# A nanobody against Cas2, mutation by mutation

The target is the CRISPR-associated protein Cas2 from Campylobacterales.

Target sequence: MENIELVVILDVENLKDKEKFEKHLKKEGFNIVPEEEFVYTGISSTTTFSTKAYILEVFKKGLQKTEFDSCNMVFLLNETPYPPYIYDKTTNDFEEVK

Starting nanobody, numbered sequentially rather than by an antibody scheme: EVQLVESGGGLVQPGGSLRLSCAASGYTFRNLSDYWVRQAPGKGLEWVSEIRPKTGTTKYPQSVRGRFTISRDNAKNTLYLQMNSLRPEDTAVYYCAKGLPSPIRDSDSGGIVVRGQGTLVTVSS

Modelled complex:
Amino acid sequence: MENIELVVILDVENLKDKEKFEKHLKKEGFNIVPEEEFVYTGISSTTTFSTKAYILEVFKKGLQKTEFDSCNMVFLLNETPYPPYIYDKTTNDFEEVK
Amino acid sequence: EVQLVESGGGLVQPGGSLRLSCAASGYTFRNLSDYWVRQAPGKGLEWVSEIRPKTGTTKYPQSVRGRFTISRDNAKNTLYLQMNSLRPEDTAVYYCAKGLPSPIRDSDSGGIVVRGQGTLVTVSS
Repeated sequence: MENIELVVILDVENLKDKEKFEKHLKKEGFNIVPEEEFVYTGISSTTTFSTKAYILEVFKKGLQKTEFDSCNMVFLLNETPYPPYIYDKTTNDFEEVK
Repeated sequence: EVQLVESGGGLVQPGGSLRLSCAASGYTFRNLSDYWVRQAPGKGLEWVSEIRPKTGTTKYPQSVRGRFTISRDNAKNTLYLQMNSLRPEDTAVYYCAKGLPSPIRDSDSGGIVVRGQGTLVTVSS
């Protein structure tokens, strides 16, 4: 099974503690792209289904470590985009944008 | 949803100029690059310009360098492509797109998140 190269891009409003958020992401194996803002890369050695679930869980947990107003997320697996997600604060989870 | 709508295509003589526009609506990811890409008859997609999200730095392949200029008007949510010194080989359907910033994007067709329907540019005498 070949590795999946992944890229996650956020559109986040008023993230209060970006350093804490990004420390969580680094611990979970994501790389920060230094010339960009809220662009993260990683490598997965499992299925696309499991990779999507992992991205959603890691980014949810990272956001929950700090305050923020809103977050939209899009990610690409091997340069293939997936439908974007919006963080729903009433459920404290990402919801797929249909 | 994100929608991109291109306009400004048409028939132009070699050596001529044309300005394409791309109107964006819906939410837009501020951390993606804006692109113009094109598809010539019987060929695959080829990127022809990029404007990067944070720095606004523009990039062009050698095939169009010095002839094409990408720009954007954030107040109008509109992306432009100024095409000068047009050649017959520039004939293509031109698309605006949002995608991974270079160098993260490493292929002409990969890393595109959203693309418009395209506008035809024909360069012929």

All structures and outcomes here come from computation, not from experiment.

## The CDR loops and the target's acidic residues

The first candidate combines L32W in CDR1 with R52H in CDR2. In the starting design, our initial reference, L32 rests on target I9 and R52 forms a salt bridge with target E36. Predicted binding after these mutations is far worse than that of the reference. The model finds no reliable placement for the nanobody. A lost charge pair and crowding by tryptophan are both plausible causes.

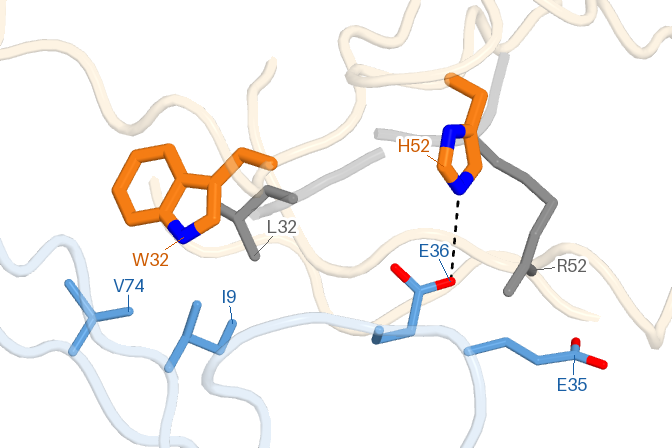
L32W and R52H near target I9, E36 and V74, with old side chains gray, new ones orange and target residues blue. The close-ups each come from a single predicted structure, whose polar contacts are dashed; only those that persist from model to model count as bonds in the text.

Next come T28W and G111K. Binder T28 only grazes target D11, while G111 in CDR3 makes a main-chain hydrogen bond with the backbone of target E79. From what the model says, the pair likely diminishes binding sharply. No trustworthy complex emerges, so we can only suspect that large side chains fit these sites poorly.

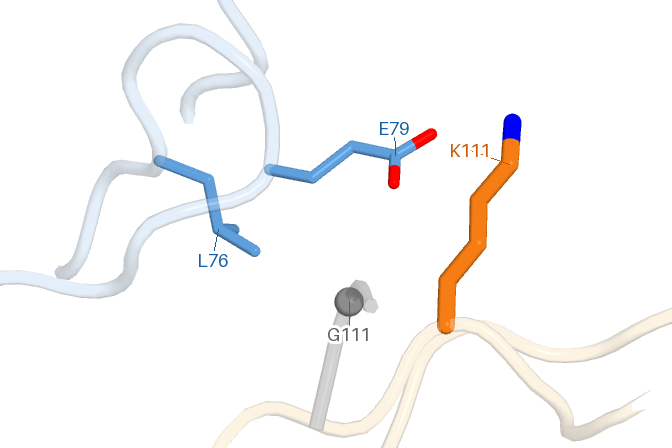
G111K beside target L76 and E79.

F29D and S107N alter a ring lying against target D11, N72, M73, V74 and P84, and a serine hydrogen-bonded to target E79. Here the mutations lower predicted binding greatly and leave the docking uncertain. The aspartate is the natural suspect, since it would put a negative charge on a partly hydrophobic patch beside target D11.

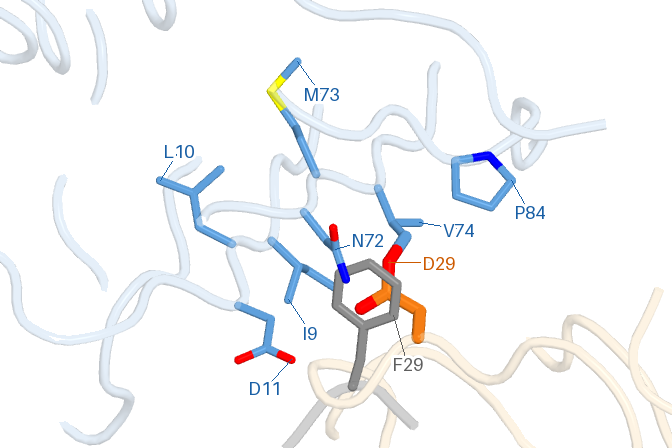
F29D among target D11, N72, M73, V74 and P84.

N31Y comes with S107R. Binder N31 hydrogen-bonds to the backbone of target L10 and E37, and S107 to target E79. The candidate is expected to bind far worse than the reference. It has no dependable pose, but tyrosine probably cannot reproduce the way a small amide bridges two stretches of backbone.

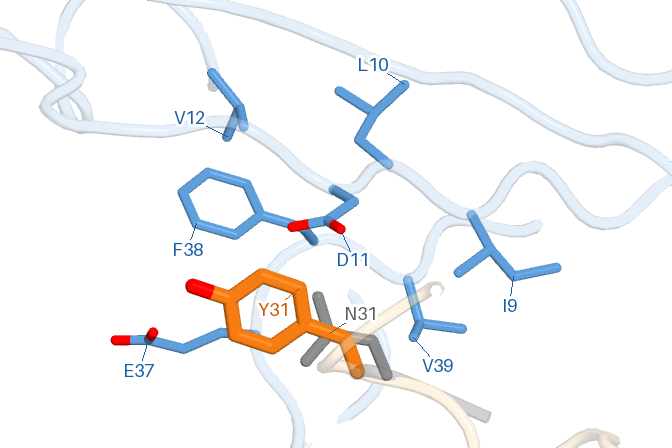
N31Y near target L10, D11 and E37.

P101I is paired with G111K, both in CDR3. The proline sits against target E36, and the glycine holds the backbone of target E79. The model suggests that this pair diminishes binding, so the starting design remains the reference. I101 keeps the packing and adds a backbone hydrogen bond to target E36, while K111 trades the main-chain bond for a salt bridge with target E79. However, binder R52 loses its bridge to target E36, and binder L100 shifts from target V7 and L76 to V39. The local gains apparently cost more elsewhere.

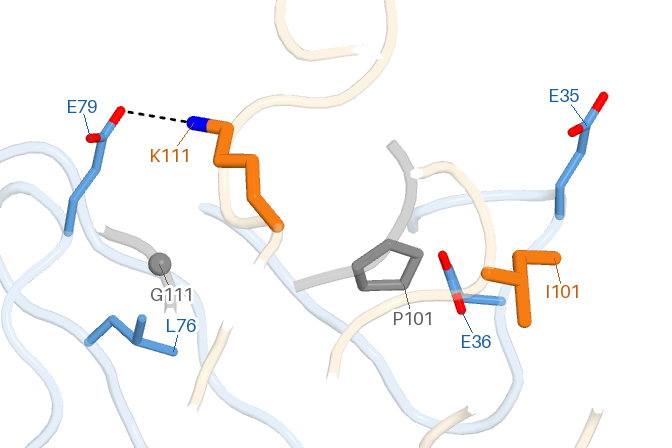
P101I and G111K with target E35, E36, L76 and E79.

## CDR1 and the strand surface

Y27F and F29M both lie in CDR1. Y27 just brushes target N72, and F29 covers the patch around target V74 and P84. Here the mutations raise predicted binding, and the candidate becomes the reference. F27 settles onto target N72, V74, P84, I86 and V97, while M29 lies along target I9, L10, D11, N72 and V74. The backbone of binder T28 also gains a hydrogen bond to target N72. Flexible methionine may follow the strands better than a rigid ring, though the two mutations cannot be separated here.

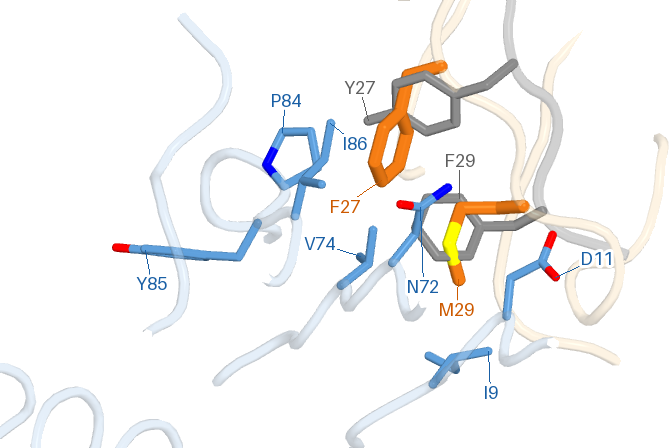
F29M and Y27F with target I9, D11, N72, V74, P84 and I86.

R30T and R52I replace two arginines, the first salt-bridged to target D11 and E13, the second to target E36. Modelled binding falls far below that of the reference. T30 still hydrogen-bonds to target D11, but the salt bridges are gone and I52 finds no lasting partner. Hydrogen bonds to target E37 and E79 disappear too. This acidic surface seems to need positive partners, which a neutral hydrogen bond does not replace.

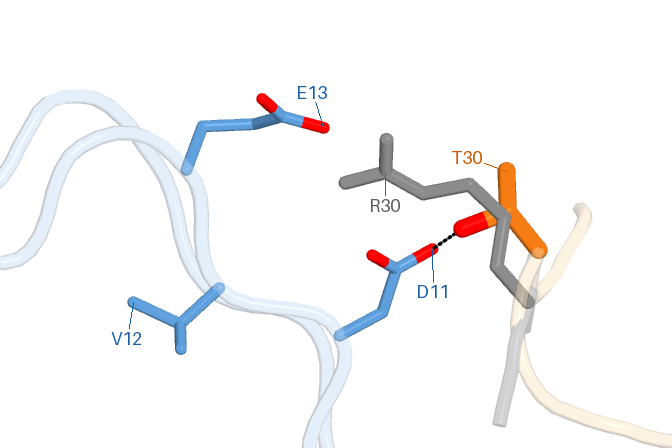
R30T beside target D11, V12 and E13.

M29F restores the original ring, alongside D106G. Binder M29 lies across the target strands bearing I9 and V74, and D106 sits near the like charge of target E79. According to the model, binding likely diminishes. F29 returns to target M73 and P84 but gives up I9, L10 and D11, while G106 makes a backbone hydrogen bond to target E79. Since removing a repulsion should help, losing methionine is the likelier cost, although glycine could also loosen CDR3.

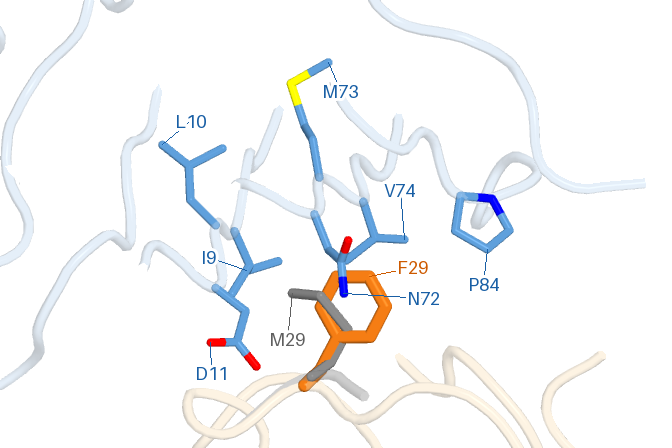
M29F among target I9, L10, D11, V74 and P84.

F27H and L100V change the ring on the target's V74, P84 and I86 patch, and a CDR3 leucine touching target V7, I9 and L76. Here computed binding rises, and both mutations pass into the new reference. H27 has no persistent contact, and V100 keeps target V7 and L76. Binder M29 exchanges target N72 for M73, while binder N31 and P53 gain packing on target E37 and E36, respectively. The contacts do not readily explain the gain, but they suggest that the packing of F27 is dispensable.

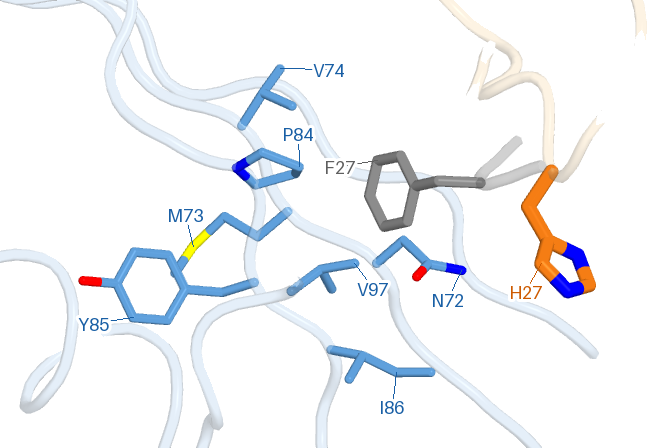
F27H near target N72, V74, P84, I86 and V97.

M29Q and I104H put polar groups at two hydrophobic positions. M29 touches target I9, L10, D11, M73 and V74, and I104 touches target V7 and V33. Predicted binding is worse than that of the reference. Q29 hydrogen-bonds to the backbone of target I9 but packs only against V74, and H104 loses target V7. Nonpolar coverage of the strands appears to be worth more than the new bond.

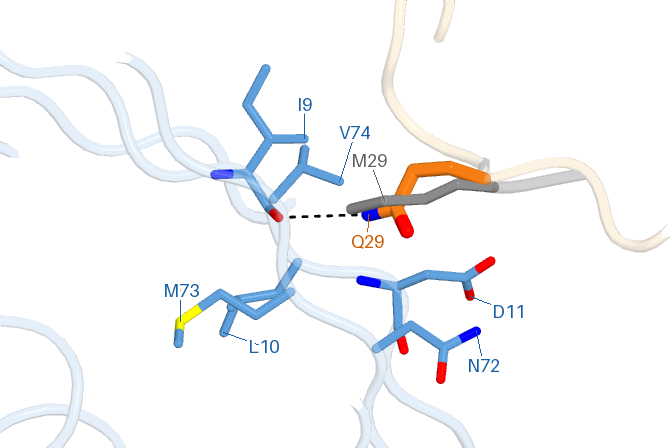
M29Q with target I9, L10, D11, M73 and V74.

## Around the target's E36 loop

R30M comes with K54E. Binder R30 pairs with target D11 and E13 and bonds to the backbone of V12, while binder K54 now leans on target E36. The model indicates that binding likely diminishes greatly, and it offers no credible complex. Removing one positive charge and reversing another probably makes the nanobody a poor electrostatic match.

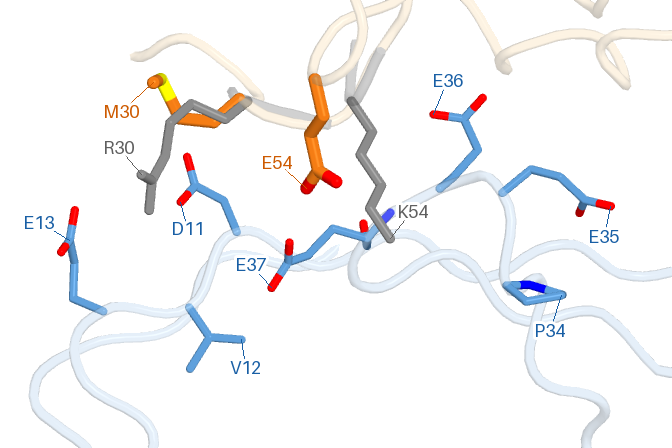
R30M and K54E, laid onto the reference's pose, near target D11, E13, E36 and E37.

V100F and P101Y introduce adjacent aromatics where valine meets target V7 and L76 and proline meets target E36. Here predicted binding drops steeply. There is no convincing pose to inspect, but two large rings may be more than this stretch of CDR3 can fit against the target.

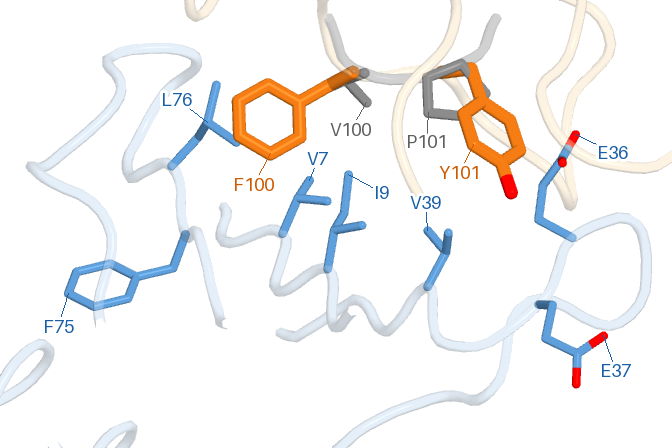
V100F and P101Y, laid onto the reference's pose, near target V7, E36 and L76.

## CDR3 and the target's E79 edge

D106R and S107R change two residues that hydrogen-bond to target E79, D106 through its backbone. Expected binding is on par with that of the reference, which is kept. R106 retains the backbone bond, lies against target E79 and forms a salt bridge with target E5, whereas R107 hardly reaches target E79. The gains and the lost bond may cancel, or these side chains may matter little.

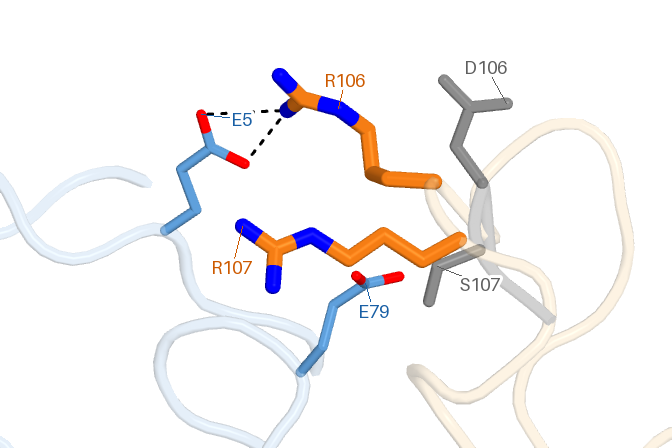
D106R and S107R with target E5 and E79.

L32W is now paired with G111A. L32 contacts target I9, and G111 bonds to the backbone of target E79. By the model's account, this likely diminishes binding. W32 spreads over target I9, V74 and L76 and hydrogen-bonds to D11, but binder M29 loses its hold on target I9, L10 and D11. A111 touches target E79 without the main-chain bond. Tryptophan seems to compete with methionine for the same surface, and the missing bond may add to the cost.

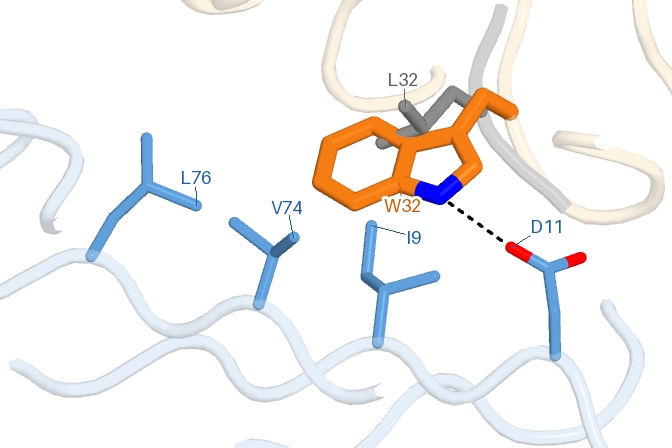
L32W among target I9, D11, V74 and L76.

T28V and R105Y alter residues that only skim target D11 and E79, respectively. Here the mutations lower modelled binding. V28 stays marginal, while Y105 lies against target V7 and E79 and hydrogen-bonds to the latter's backbone. Binder H27 gains contact with target N72, and binder N31 loses its packing on target E37. With mostly added contacts, the decline has no clear explanation.

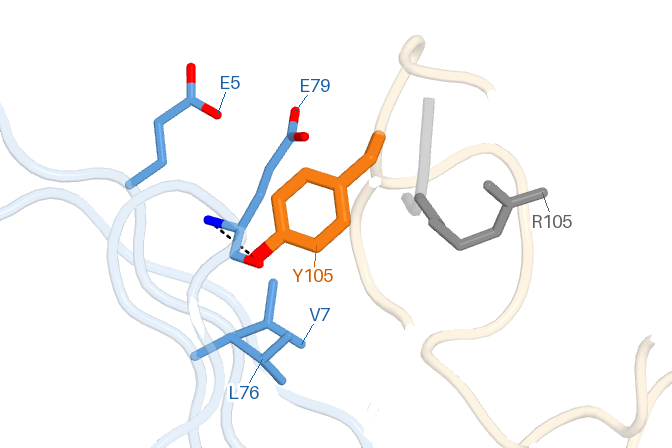
R105Y near target E5, V7, L76 and E79.

## The acidic sites at target D11 and E36

R30A and P101R remove the arginine that engages target D11 and E13 and place one where proline rests on target E36. Predicted binding is far worse than that of the reference. A30 keeps only its backbone bond to target D11, and R101 makes no stable contact. Binder N31, P53 and K54 also lose their packing on the target's E36 loop. Net charge is unchanged, which suggests that the placement of a positive charge is what counts.

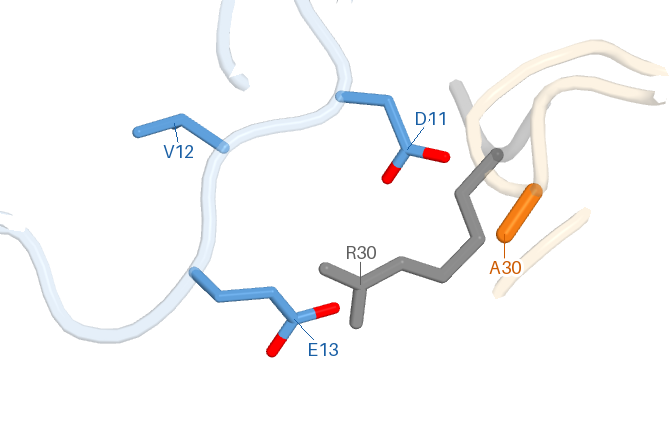
R30A beside target D11, V12 and E13.

## The whole interface

The best design is the reference reached with F27H and L100V, which differs from the start by Y27H, F29M and L100V. It is predicted to bind far better than the starting nanobody, though confidence in the modelled interface is only moderate.

Final sequence: EVQLVESGGGLVQPGGSLRLSCAASGHTMRNLSDYWVRQAPGKGLEWVSEIRPKTGTTKYPQSVRGRFTISRDNAKNTLYLQMNSLRPEDTAVYYCAKGVPSPIRDSDSGGIVVRGQGTLVTVSS

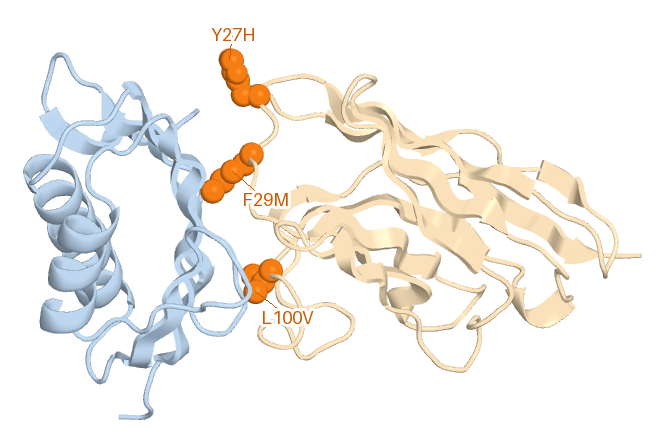
The final complex, with the target pale blue, the binder pale orange and the side chains that differ from the start as orange spheres.

The predictions favor moderately sized nonpolar side chains over the target's strands. Binder M29 and L32 cover the area around target I9, with methionine extending to V74, while binder V100 and I104 cover target V7 and its neighbors. Around them, the favored design has binder R30 paired with target D11 and E13, binder R52 paired with target E36, and the small amide of binder N31 on the target backbone. It also keeps proline at 101 and a glycine at 111 for the main-chain bond to target E79. Binder position 27 need not pack, and 106 and 107 together tolerate arginine.

Because the mutations come in pairs, these individual roles remain inferences. On that footing, the predictions argue against removing the salt-bridging arginines, adding acids near the target's own, making position 29 polar, or putting bulky rings at binder positions 31, 32, 100 and 101. They favor preserving the existing fit over adding contacts that displace a neighbor.